Side-chain replacements in a minibinder against a bacterial acylphosphatase

Target sequence: MPSIKRIHLIIHGIVQGVNFRFSTRQKALSLGLKGWVRNKKDGSVEAVAEGSEEAISEFIKWCNIGPEMANVTKVQIKEVTASSMLGKFSIEF

Starting binder, 89 residues: MSEEEREELRRLRRRAAQFAEGLLEMAEELERKAEASGGGEESALMEEKIRNLRAAYNAYRRVERSRAANSLEAVRSELELLRKADAAV

The site on the target comprises a loop (Q16 to N19), the adjoining helix (R21, F22, R25), a second loop (E68, M69) and the C-terminal residues S90 to F93, with I14 and N39 nearby. The starting binder engages it mainly through helices 1 and 3. All structures and binding outcomes here come from computation, and none is measured. Each trial modifies the current lead, the best design so far, and is compared with it. Replacements always refer to the binder.

Trial 1. R83Q/D86V, in helix 3, is predicted to be strongly deleterious. In the starting design, R83 hydrogen-bonds to the backbone of target G17, while D86 bonds to the backbone from G17 to N19 and forms a salt bridge with target R21. The variant cannot be placed reliably on the target, plausibly because valine cannot replace the carboxylate, although both replacements may contribute.

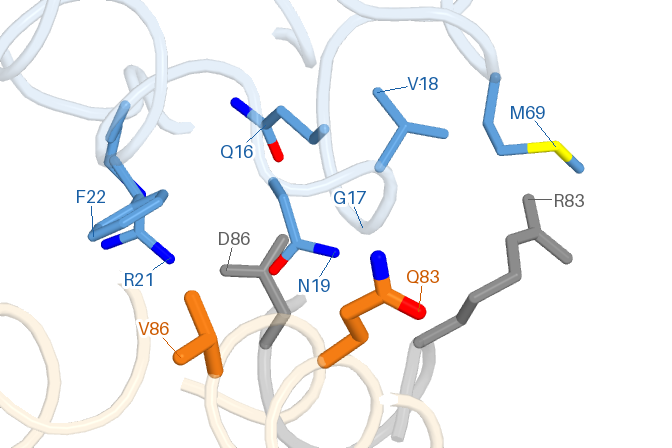
R83Q/D86V beside target G17 to N19 and R21, with old side chains gray, new ones orange and target residues blue. In every panel, a dashed line is a polar contact in that particular model; the text goes by what most predictions agree on, which may be fewer bonds.

Trial 2. R15Y/F19I, in helix 1, gives a much poorer predicted binder. Y15 rests against target M69 but lacks the arginine's salt bridge to target E68. F19 covers target G17 to N19 and M69, whereas the smaller, β-branched isoleucine only grazes G17 and N19. The binder shifts and loses contacts at K33, L79 and R83, suggesting a disturbed fit across the site.

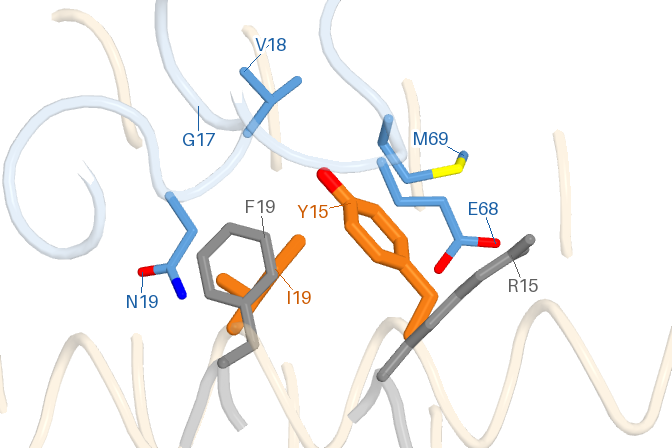
R15Y/F19I with target G17 to N19, E68 and M69.

Trial 3. K33L/R83K, in helices 1 and 3, is predicted to be neutral, and the current lead stays. L33 keeps contact with target F93 but gives up the salt bridge to target E92. K83 remains positive but scarcely reaches target G17. Neither original polar bond appears indispensable.

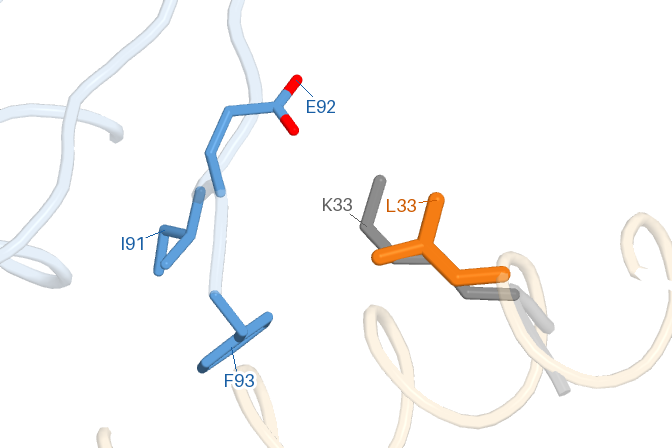
K33L next to target I91, E92 and F93.

Trial 4. For R83N/D86Y, in helix 3, the predicted effect is strongly negative. Modeling yields no dependable binding arrangement. Asparagine is much shorter than arginine, and tyrosine puts a bulky, uncharged ring where aspartate meets the target's G17 loop and R21. Either change could be responsible.

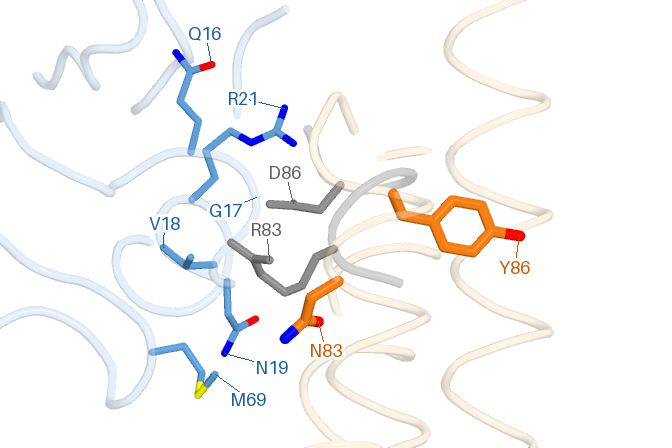
R83N/D86Y near target Q16 to N19, R21 and M69.

Trial 5. F19L/A68E is predicted to be beneficial and becomes the current lead. In helix 1, L19 retains contact with target N19 and M69 while releasing G17 and V18. Salt bridges appear from binder R14 to target E68 and from binder E29 to target R25, so the smaller side chain may let the helix settle differently. Binder position 68, in a loop, has no lasting target contact before or after, but an indirect contribution cannot be excluded.

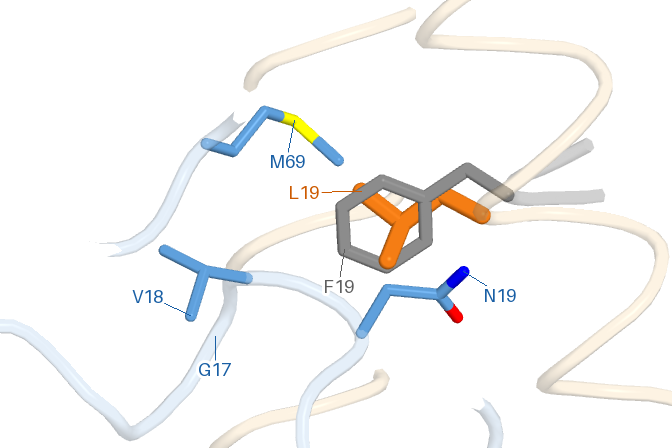
F19L facing target G17 to N19 and M69.

Trial 6. Q18H/V89Y leaves predicted binding essentially unchanged and is not retained. In helix 1, H18 keeps the glutamine's backbone hydrogen bond to target N19, bonds further with that residue and lies against target F22. At the binder's C terminus, Y89 keeps a backbone bond to target R21 but loses the valine's contact with target F93. Gain and loss may cancel.

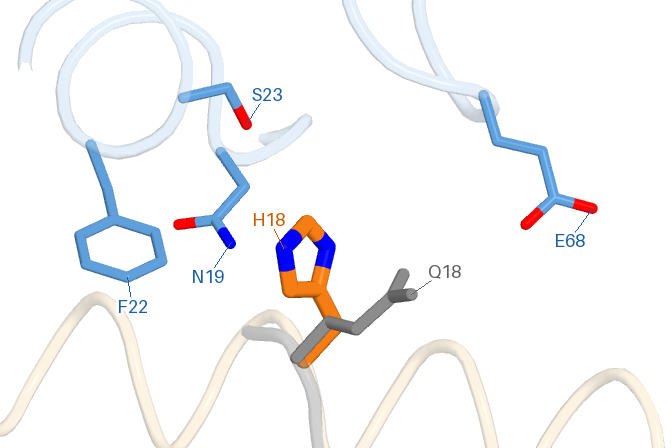
Q18H among target N19, F22, S23 and E68.

Trial 7. E21I/R83Y is a far poorer predicted binder. In helix 1, I21 touches target F22 just as the glutamate does. In helix 3, Y83 trades the hydrogen bond to target G17 for contact with V18 and M69, and the salt bridges of binder R14 and E29 disappear. A rigid, neutral ring may suit this loop less well than a flexible, positive chain.

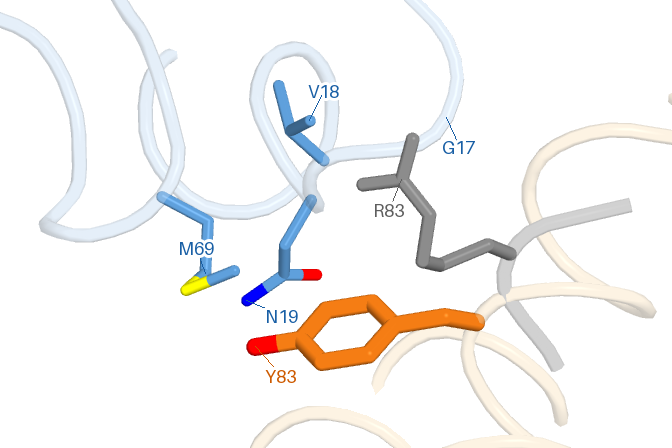
R83Y alongside target G17 to N19 and M69.

Trial 8. L19D/L30F, in helix 1, has a large negative predicted effect. No reliable complex emerges. In the current lead, L19 sits against target N19 and M69, and L30 against target F93. Burying a carboxylate beside methionine is a likely cost, though the bulkier F30 may also interfere.

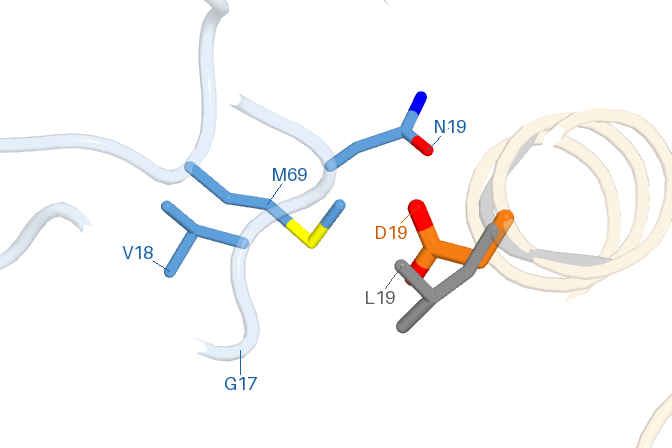
L19D, laid onto the earlier design's pose, with target G17 to N19 and M69.

Trial 9. M26E/R83I is predicted to be highly deleterious. In helix 1, M26 nestles against target I91 and F93; E26 gains a salt bridge to target R21 but leaves I91. In helix 3, I83 touches target G17 without hydrogen-bonding to it. The new ion pair apparently cannot offset placing charge on a hydrophobic patch, removing the arginine, or both.

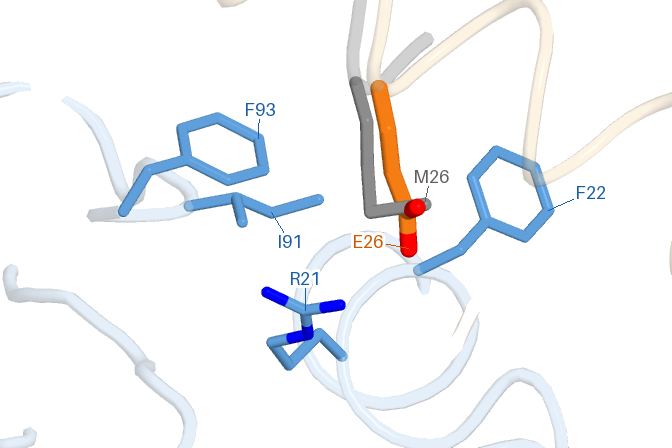
M26E with target R21, F22, I91 and F93.

Trial 10. With M26L/E29R, in helix 1, the predicted effect is negative. L26 preserves the methionine's contacts with target I91 and F93. R29, however, replaces a salt bridge to target R25 with a close approach of two positive charges, and binder R14 loses its pairing with target E68. Repulsion is the likelier explanation.

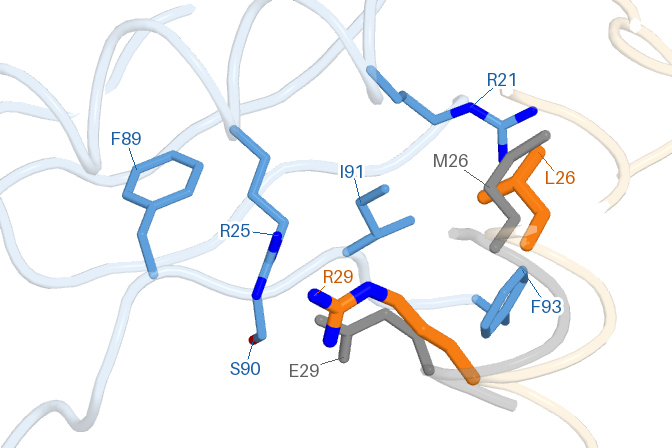
M26L/E29R near target R21, R25, S90, I91 and F93.

Trial 11. K33R/D86S yields a much poorer predicted binder. In helix 1, R33 keeps the salt bridge to target E92 and adds a hydrogen bond to the I91 backbone. In helix 3, S86 stays beside the target but loses the aspartate's bonds to the G17 and V18 backbone and its salt bridge to R21. These losses suggest that a small polar group cannot stand in for the carboxylate.

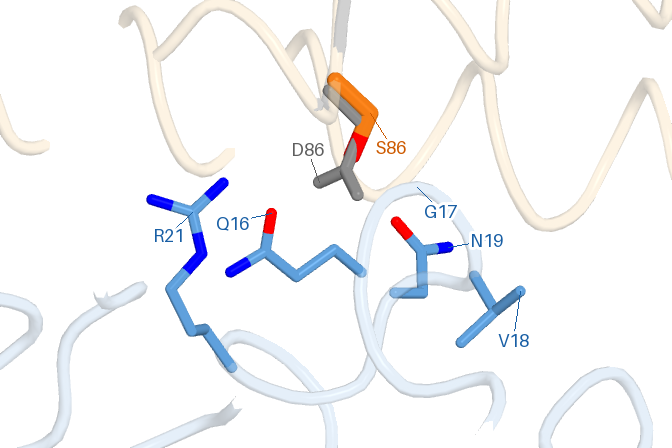
D86S beside target Q16 to N19 and R21.

Trial 12. R15Q/N52I is a better predicted binder and is carried forward as the current lead. In helix 1, Q15 keeps contact with target M69 and drops the salt bridge to E68, which binder R14 still supplies. Position 52, in helix 2, has no persistent target contact with either residue. Binder K33 and D86 gain bonds to the backbone of target I91 and N19, respectively, while R83 now touches G17 without bonding. The contacts do not show which replacement helps.

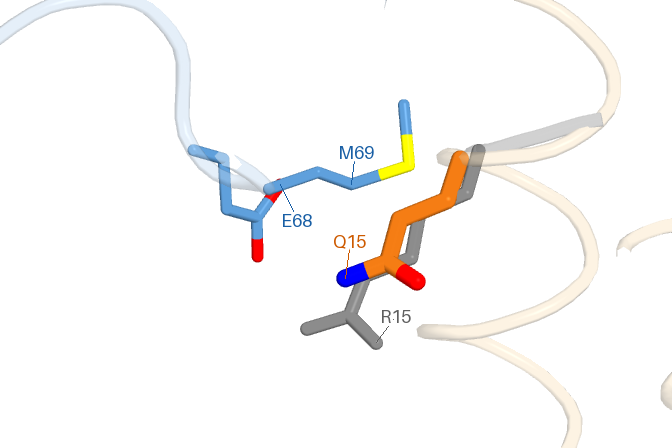
R15Q next to target E68 and M69.

Trial 13. K33R/K49M is predicted to be neutral and is set aside. In helix 1, R33 reproduces the lysine's bonds to target I91 and E92, as expected of a conservative replacement. In helix 2, M49 exchanges a hydrogen bond to the backbone of target F93 for nonpolar contact with that residue, apparently an even trade.

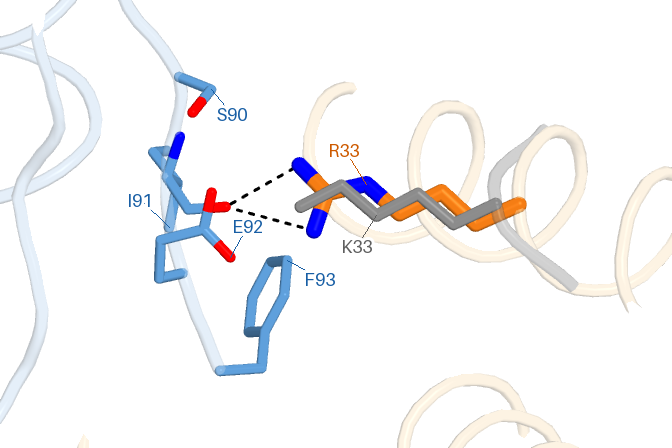
K33R facing target S90 to F93.

Trial 14. Q18T/L30W, in helix 1, is predicted to be deleterious. T18 loses the backbone bond to target N19 and only brushes it. W30 keeps the leucine's contact with target F93 and bonds to the I91 backbone. F93 then meets binder L45, M46 and K49 but parts from M26 and V89, suggesting that the large indole rearranges this patch without improving it.

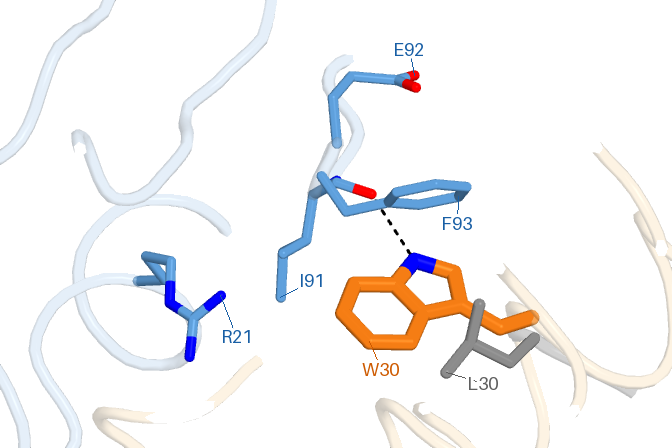
L30W among target R21 and I91 to F93.

Trial 15. The predicted effect of E29K/R32F, in helix 1, is strongly negative. K29 forfeits the salt bridge to target R25 and hardly reaches S90 and I91. F32 removes a positive charge near R25 but finds no stable contact, and binder R14, Q18 and E21 lose theirs. As in trial 10, a positive residue at 29 seems ill suited to an arginine neighbor.

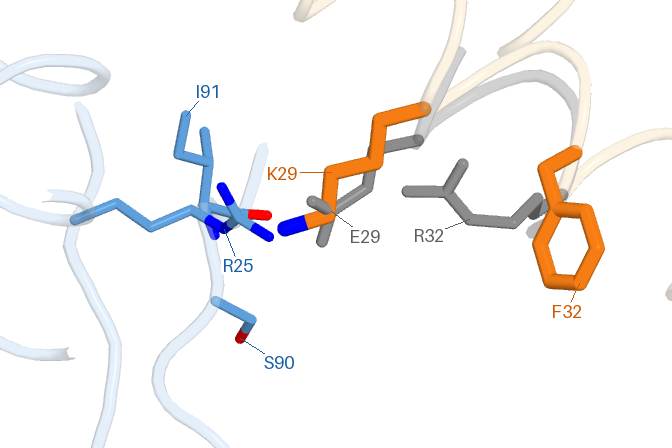
E29K/R32F with target R25, S90 and I91.

Trial 16. E25L/K33H, in helix 1, gives a poorer predicted binder. L25 touches target F22, as the glutamate does, and gains no partner. The shorter H33 loses the bonds to target I91 and E92 and makes no lasting contact. That disengagement may explain the difference from trial 3, where L33 still touches target F93.

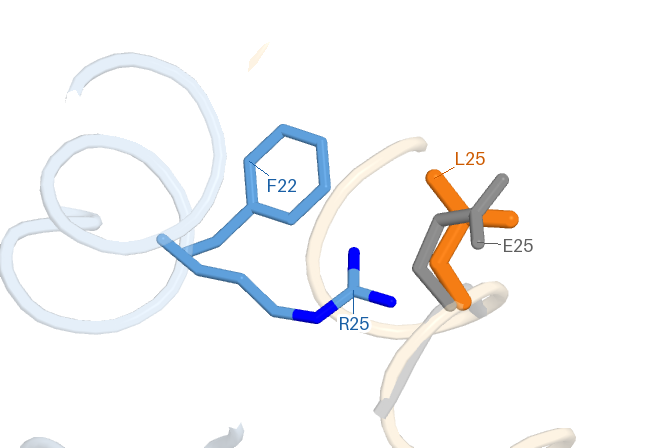
E25L near target F22 and R25.

Trial 17. For E25F/K33R, in helix 1, the predicted effect is positive, and the variant becomes the current lead. F25 extends the contact from target F22 to R25 and I91, while R33 maintains the bonds to I91 and E92. Binder E29 loses its salt bridge to target R25, and binder R32 no longer crowds that charge. Since K33R accompanies no gain in trial 13, the broad aromatic surface is the probable source, though it is not tested alone.

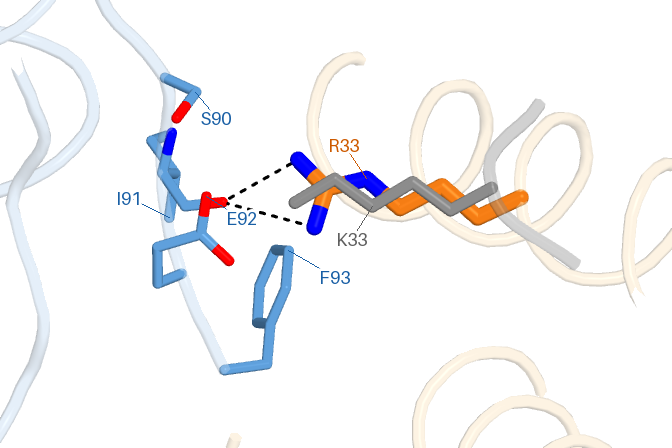
K33R alongside target S90 to F93.

Trial 18. R83K/A87R, in helix 3, is predicted to be neutral and is not adopted. K83 stays against target G17, but both it and binder L79 lose contact with M69. R87 lies against target Q16 and G17, which the alanine only skims, and this may compensate.

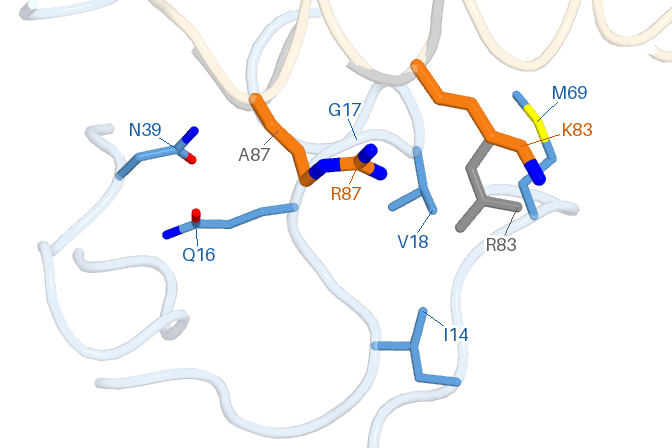
R83K/A87R with target I14, Q16 to V18, N39 and M69.

The best design overall comes from trial 17 and carries R15Q/F19L/E25F/K33R/N52I/A68E. It is a far better predicted binder than the starting design, and its interface is modeled with confidence.

Final sequence: MSEEEREELRRLRRQAAQLAEGLLFMAEELERRAEASGGGEESALMEEKIRILRAAYNAYRRVERSREANSLEAVRSELELLRKADAAV

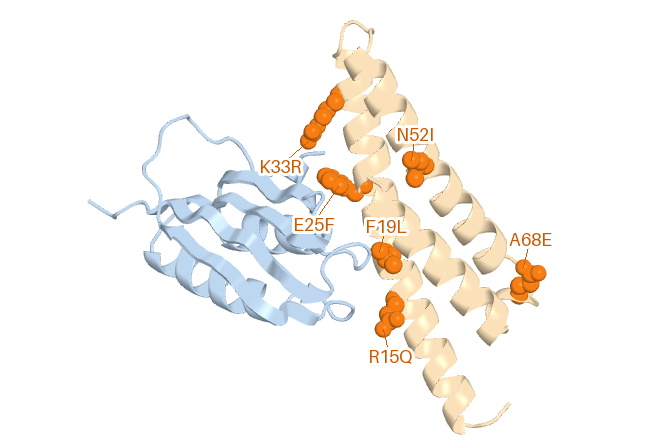
The final complex, with the target pale blue, the binder pale orange and side chains that differ from the start as orange spheres.

Because replacements come in pairs, preferences at single positions are inferences. The predictions most consistently favor aspartate at binder position 86, where it bonds to the backbone of target G17 to N19 and pairs with R21. Beside it, position 83 suits a long, positive side chain, arginine or lysine. Every variant with another residue at either position is a much poorer predicted binder.

Along helix 1, the predictions favor hydrophobic side chains of suitable size: leucine at 19 against target N19 and M69, phenylalanine at 25 across target F22, R25 and I91, and methionine at 26 and leucine at 30 against target F93. Around these, the best design has arginine at 14 paired with target E68, glutamine at 15 against M69, and arginine at 33 bonded to I91 and E92, where lysine makes the same contacts.

The predictions argue against acidic residues at binder positions 19 and 26, isoleucine at 19, large aromatics at 30, histidine at 33 and positive charge at 29 opposite target R25. A new hydrogen bond or salt bridge does not by itself improve predicted binding.